# Minibinder variants against a Paenibacillaceae WGR domain-containing protein

The target was a WGR domain-containing protein from Paenibacillaceae.

Target sequence: MMKMYNSINDLLHYWEVWYAEDSKKFHIHFGIVGDTGVHQTHAKKTGTNTKKFMEELAIEKSREGYQFLEEEALTGVMIQYKIDEGNNVEEDLKKRGRVESLMNECLGWTGNGHCDGGDYGSGTMNIFCFVVDVEIAIKTIVKELEKNNLLISCTVAYLNSEEDYISAYPKEGDIVGIF

Starting binder sequence: MTEEELEAGAAVFEIALSLRDKGKSDEEIVSEVSAALRKLKTATERGIAYGKMSQYGFEQDLIARISLELVKAGFKVRFYNPDKTGKDPNSTYQ

Structure prediction before any mutation:
């Protein structure tokens, strides 16, 4: 999969291409970061080198001003839940898996990033994401969590340049140490 | 993440897959896979195994039961998602 970005009129645009082996189709997904954009599929023609085909498309997008971003350009975002006294651990772990899947999907299909995983124990449940635009990502995350009744008692935070988590939702949210 | 960590996590995932393909009970899968996970050296290796199980259609409540055994044993459980695309090929996200 290739992910490329271009700042056009102060709006960040994404363009993504991948090959799905099981369906034998190329996928192209593009738009403004935070929007679901346009998703296209194209059947692979017999004899096509899939890697070379996608690289040639990326060269064309590069000529349009699209660029790859380095991993350091991504910002860490965390969703933290506190583990309730008298909790059901099995239900908490299902919730963790659900939140991880939702975040990966909503960030991926809005061109903003992905969910890297999470952890559970020592009083907290944490879900970790990496995004290209934090402000947009917080809005997308909060909206998706609220839609799915997963926003109750959570804190959504981002890593600043000093590697400190800053609460974005709620603004004065309490962040428990990750250990 | 190292190649060694990927291989170790994948090896535990292969145990889970083999047990499912043989039609073993959920109880047996939980017992065998949790034991294998406890022998891994790092939380990253365990997280890779969980990520692969989720990606290959293991039910979340089965994964939660396996993780419960690790939590009972005093582990802080870490989950790693190897899929950085954010795109499920069967997704209907809108």

All structures and binding outcomes described here were computed, and none was measured.

## The binder's strand and its flanking contacts

Predicted binding to the target fell after the first mutation, F79->N. In the starting design, F79 sat on the binder's strand, made a backbone hydrogen bond with target G118, and rested against target L93, R96 and G118. The variant could not be placed on the target with confidence. Asparagine probably offered too little here, having neither a ring to cover that surface nor a charge to attract the arginine. The starting design remained the current lead.

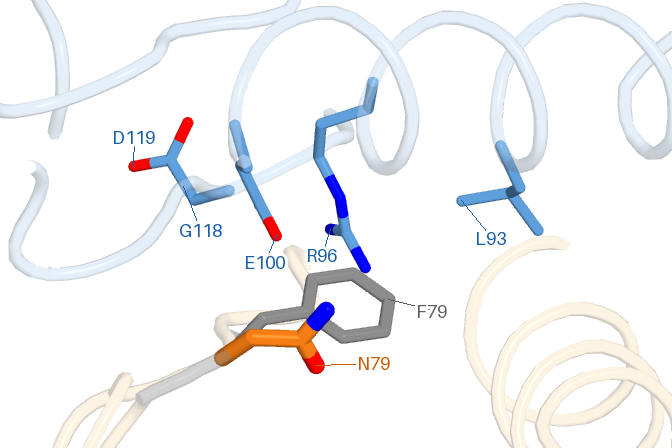
F79->N beside target L93, R96 and G118, with the old side chain in gray, the new one in orange and target residues in blue. Dashes in these pictures mark polar contacts in a single prediction; the discussion ignores those that don't recur across predictions.

Per the model, A64->D with Y93->R probably left recognition of the target intact. Y93, in the binder's C-terminal loop, had lain against target T36, C106, W109 and T110, and arginine kept only T36 and W109 of these. In the binder's fourth helix, A64 had no steady partner, and aspartate merely grazed target L93 and K94. Neither mutation was kept.

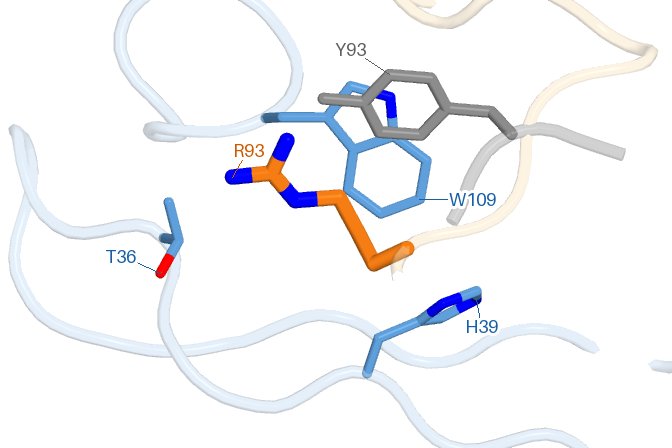
Y93->R near target T36, H39 and W109, with the old binder laid onto the new pose.

The sequence containing L68->W and N81->K was predicted to bind more loosely. L68, on the fourth helix, had touched target V89, while N81, just past the strand, had hydrogen-bonded to the backbone of target C115 and D116. No reliable pose emerged. Tryptophan may have crowded the helix, or lysine may have disrupted the close polar fit of asparagine, but the pair did not separate these possibilities.

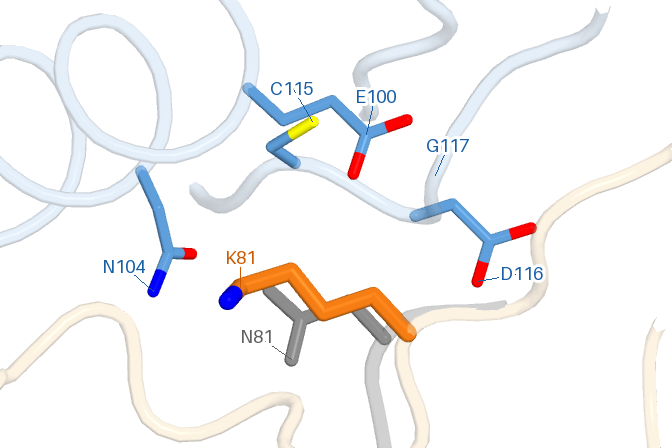
N81->K with target E100, N104, C115 and D116.

Against the target, V77->S with F79->M made for a worse binder in the prediction. Both positions lay on the strand, where V77 paired with the backbone of target Y120 and F79 with that of target G118. The variant had no trustworthy pose. Serine favors a strand less than valine does and methionine lacks a flat ring, so either could have unsettled the pairing.

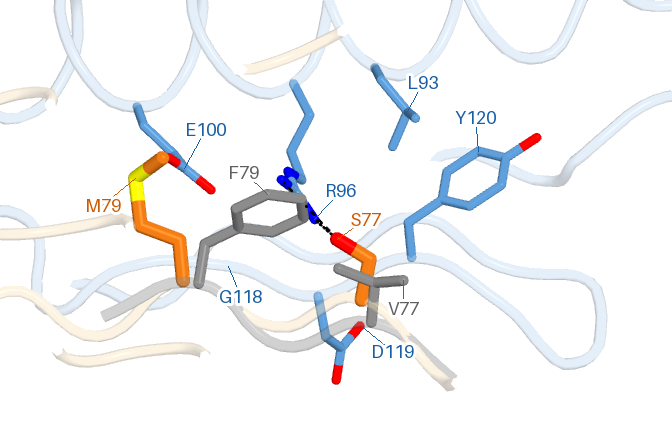
V77->S and F79->M with target L93, R96, G118 and Y120.

Modeling suggested that, upon Y80->E, the binder retained its affinity. The tyrosine had only brushed target D116 and G117, so there was little to lose, although glutamate brought a like charge near that aspartate. In the following loop, the backbone of D83 gained a hydrogen bond to target N104 while that of K84 lost one to target K3. The current lead stayed as it was.

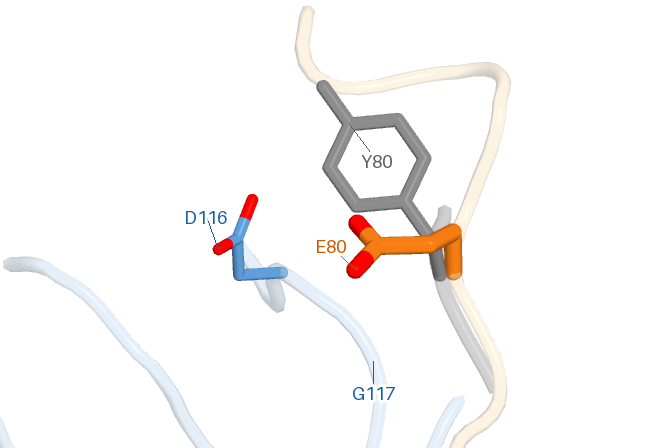
Y80->E next to target D116 and G117.

## The binder's N-terminus and C-terminal loop

Computed binding after M1->P was essentially unchanged. The binder's first residue made no lasting contact with the target as either methionine or proline, which fitted the neutral result.

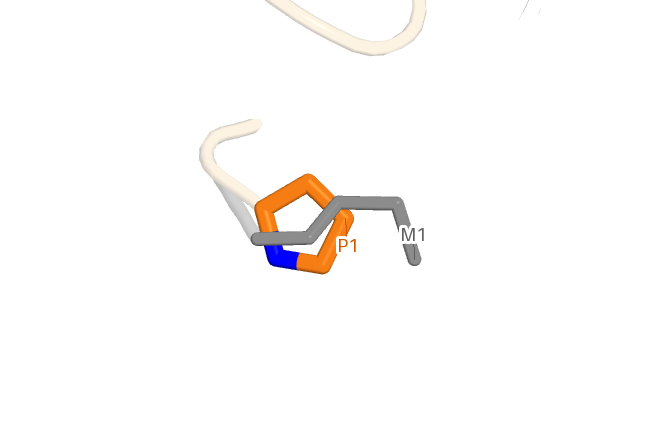
Binder M1->P, with the old binder laid onto the new pose and no target residue near enough to draw.

The model indicated that A64->D with K87->R probably preserved recognition. K87 had nestled among target M1, W18, H29, G108 and W109, forming a salt bridge with target E16 and hydrogen bonds to target H29 and the G108 backbone. Arginine kept the bridge and most of the packing, but lost target H29 and came close to the like charge of target K3. Meanwhile, D64 leaned on target L93, Y93 gained a hydrogen bond to target E144, and K84 lost its backbone bond to target K3. Either long cation seemed to suit position 87.

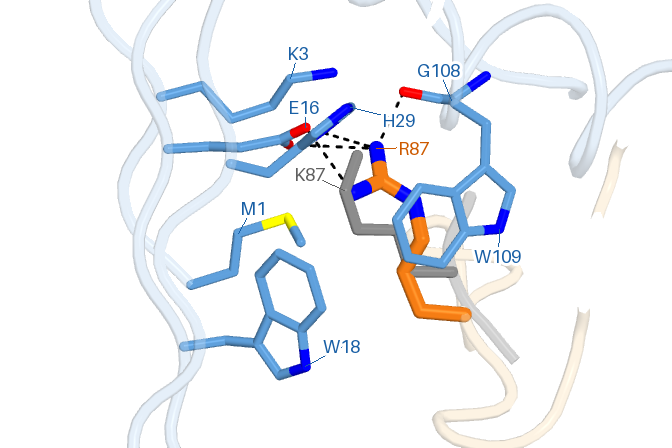
K87->R among target M1, K3, E16, W18, H29 and W109.

The sequence containing D61->S and K84->I bound with about the same predicted tightness. Position 61, on the fourth helix, had no steady contact before or after. Isoleucine at 84 still lay against target H114 but gave up the salt bridge to target D116 and the backbone hydrogen bond to target K3, suggesting that those polar links were dispensable.

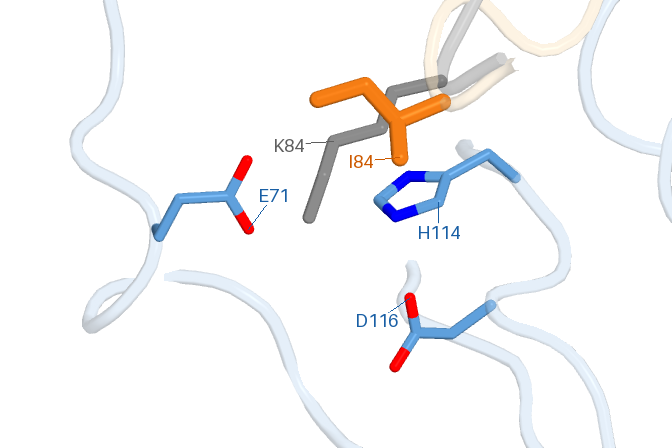
K84->I with target E71, H114 and D116.

## Along the strand and into the loop

V71->I with F79->E made for a binder of much the same predicted strength. Glutamate lost the ring's packing but kept the backbone bond to target G118 and formed a salt bridge with target R96. On the helix, isoleucine retained valine's contacts with target V89 and Y120 and also reached target L93, while K76 gained a hydrogen bond to the backbone of target T124. The new charge pair, the added packing, or both may have made up for the missing ring.

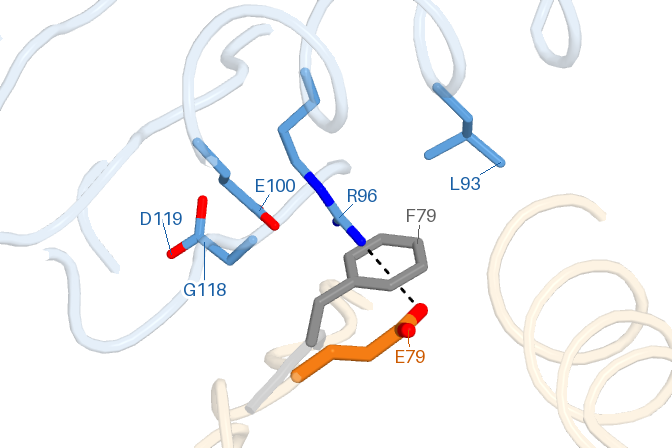
F79->E with target L93, R96, E100 and G118.

Modeling suggested that the binder also held its affinity upon F79->W with K84->R. Tryptophan preserved the strand pairing and the contacts with target L93 and R96, and spread onto target D119 and Y120. Arginine stayed against target H114 and switched its salt bridge from target D116 to target E71. There appeared to be room for a larger ring at 79, but the pair brought no advantage and was not kept.

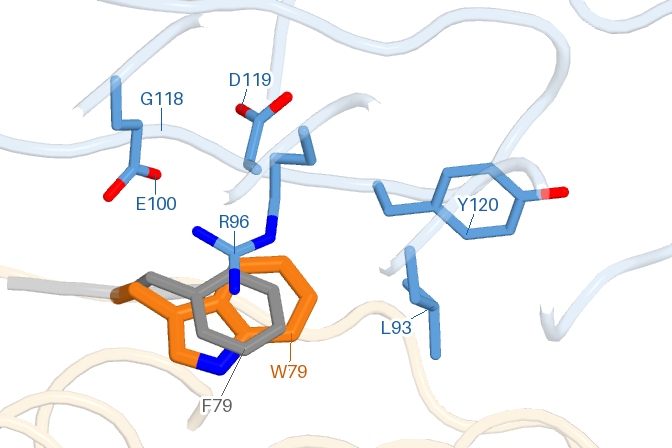
F79->W with target L93, R96, D119 and Y120.

Predicted binding after N81->G with G86->Y was reduced, and no dependable pose was found. Glycine removed the side chain that had fitted against target C115 and D116, and probably made the loop more flexible. G86 had skimmed target N104, E105, G108 and W109, where a tyrosine might not fit. Either mutation could have been responsible.

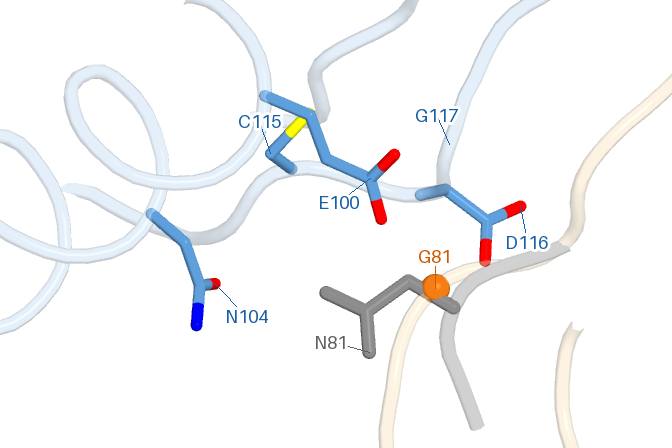
N81->G with target N104, C115, D116 and G117.

## The fourth helix and the turn into the strand

Per the model, L68->A greatly enhanced recognition of the target. Leucine had rested on target V89, whereas alanine sat against target E90, and nearby A64 now reached target K94. K76 lost its packing against target D119 and G121. Because this mutation came alone, the gain belonged to it. Leucine was probably too bulky to let the helix settle, and alanine, small and helix-favoring, relieved the crowding. That reading also fitted the poorer variant with tryptophan here. This variant became the current lead.

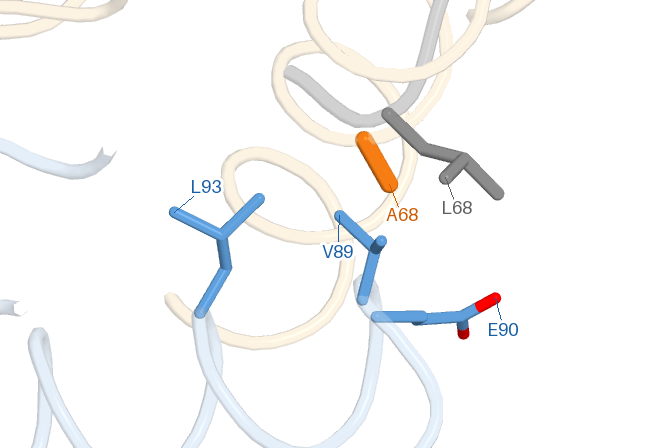
L68->A beside target V89, E90 and L93.

The sequence adding S67->A and K76->Y was predicted to bind more tightly than the current lead. Position 67 only grazed target L93 with either side chain. K76 had been left touching target F179, whereas tyrosine lay against target D119 and hydrogen-bonded to it. R78 also gained a hydrogen bond to the backbone of target G118 and a contact with target F128, and D88 was no longer close to the like charge of target E105. The contacts pointed toward tyrosine, though alanine may have helped by steadying the helix. Both were carried forward with A68.

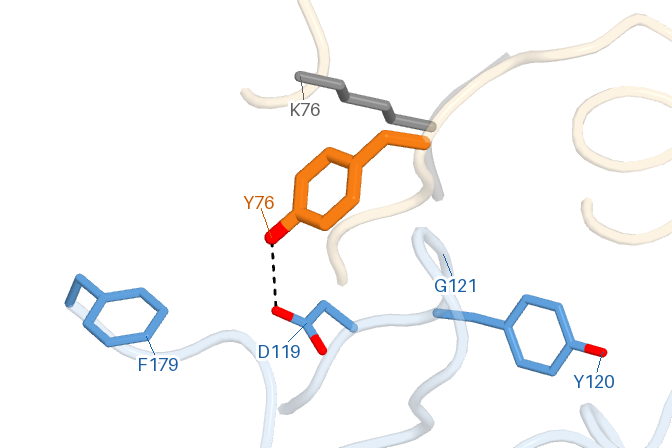
K76->Y with target D119, Y120, G121 and F179.

## The C-terminal loop, the strand and the third helix

T85->V made for an essentially unchanged binder in the prediction. Valine kept threonine's contact with target M1 and added target W18, while the binder's terminal Q94 came to rest on target W109. The two side chains are similar in shape, and the extra contacts brought no evident benefit, so threonine stayed.

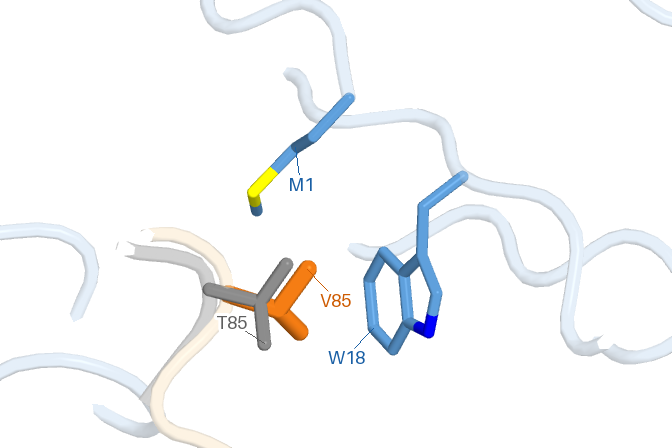
T85->V beside target M1 and W18.

Modeling suggested that, upon K87->R with Y93->V, the binder retained its affinity. Arginine again preserved the salt bridge with target E16, the bond to the target G108 backbone and the packing against target W18 and W109. Valine at 93 let go of target T36 and E144, kept target C106 and W109, and picked up target E105. An aromatic ring did not seem necessary there. Neither mutation was adopted.

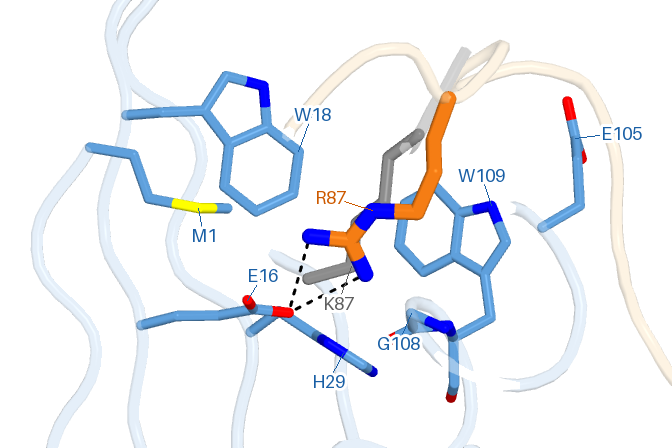
K87->R with target E16, W18, G108 and W109.

Predicted binding after S54->K with Y80->F improved. S54, on the binder's third helix, had made no steady contact, but the longer lysine reached target E100 and formed a salt bridge. Phenylalanine at 80 remained at the margin, lightly touching target D116 and G117. D83 gained a hydrogen bond to target N104, although D88 again lay near the like charge of target E105. The new salt bridge was the likeliest explanation, but neither mutation was tested alone. Both joined the current lead.

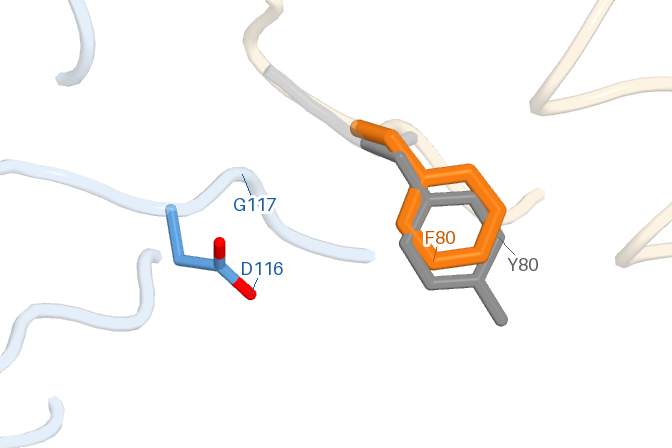
Y80->F next to target D116 and G117.

Per the model, V77->I with G86->L probably impaired recognition. Isoleucine kept the backbone pairing with target Y120, which Y76 now also touched. G86 had made a backbone hydrogen bond to target W109, whereas leucine lost it and only brushed target N104 and E105. Nearby, N81 lost its contact with target E100, and its backbone pairing with target D116 gave way to a different hydrogen bond to that residue. D83 also lost its backbone bond to target N104. The losses clustered in the loop, suggesting that it needed glycine's small size or flexibility, though isoleucine could not be excluded. The variant was dropped.

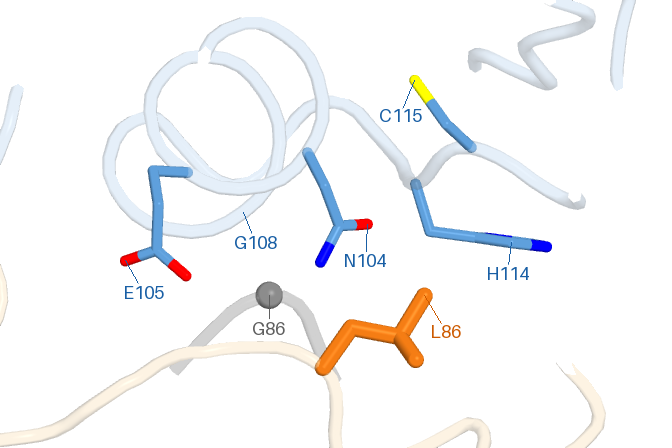
G86->L with target N104, E105, G108 and H114.

The sequence containing T85->S and Y93->L bound with about the same computed tightness as the current lead. Serine stayed against target M1 and added a backbone hydrogen bond to target K3. Leucine kept target W109 and met target H39, giving up target T36, C106, T110 and E144, while G86 lost its bond to target W109. Every residue tried at 93 had touched that tryptophan, which may explain the position's tolerance. Neither mutation was kept.

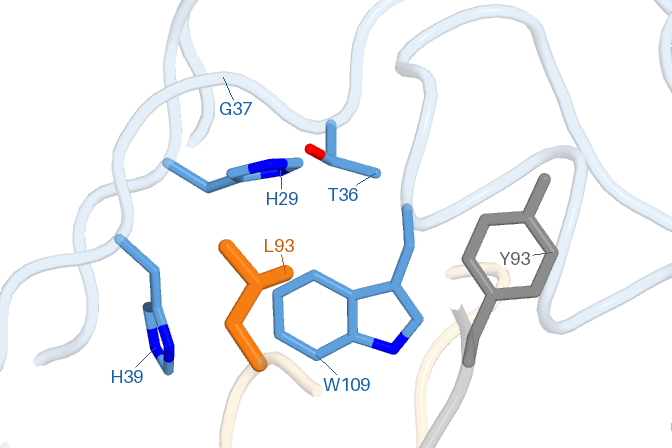
Y93->L near target T36, H39 and W109, with the old binder laid onto the new pose.

## The interface as a whole

The best design overall carried S54->K, S67->A, L68->A, K76->Y and Y80->F. Its predicted binding ranked far above that of the starting design, and its interface was modeled with confidence.

Final binder sequence: MTEEELEAGAAVFEIALSLRDKGKSDEEIVSEVSAALRKLKTATERGIAYGKMKQYGFEQDLIARIAAELVKAGFYVRFFNPDKTGKDPNSTYQ

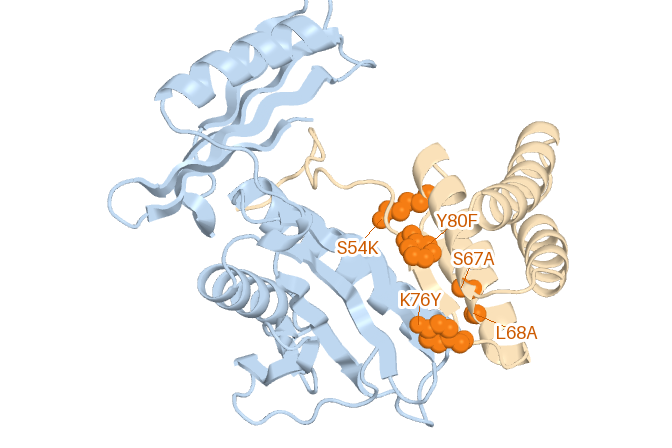
The whole final complex, with the target in pale blue, the binder in pale orange and the side chains that differ from the start as orange spheres.

The predictions favored a binder whose backbone paired through positions 77, 79 and 81 with target Y120, G118 and D116. Valine at 77 and asparagine at 81 suited that arrangement, as did an aromatic ring at 79 over target L93 and R96, although glutamate was tolerated there alongside I71. In the loop, the preferred designs kept glycine at 86 and a long cation at 87, which reached target E16 while lying against target W18 and W109. Binder positions 80, 84, 85 and 93 were more permissive.

On the fourth helix, the clearest preference was for a small residue at 68, with alanine facing target E90 and an aliphatic side chain at 71 covering target V89 and Y120. The predictions also favored tyrosine at 76 against target D119 and lysine at 54 opposite target E100, though each arrived with a second mutation. They argued against bulk at 68 and asparagine at 79. Less certainly, because the evidence came from paired mutations, they also disfavored replacing N81, putting a large side chain at 86, or combining serine at 77 with methionine at 79.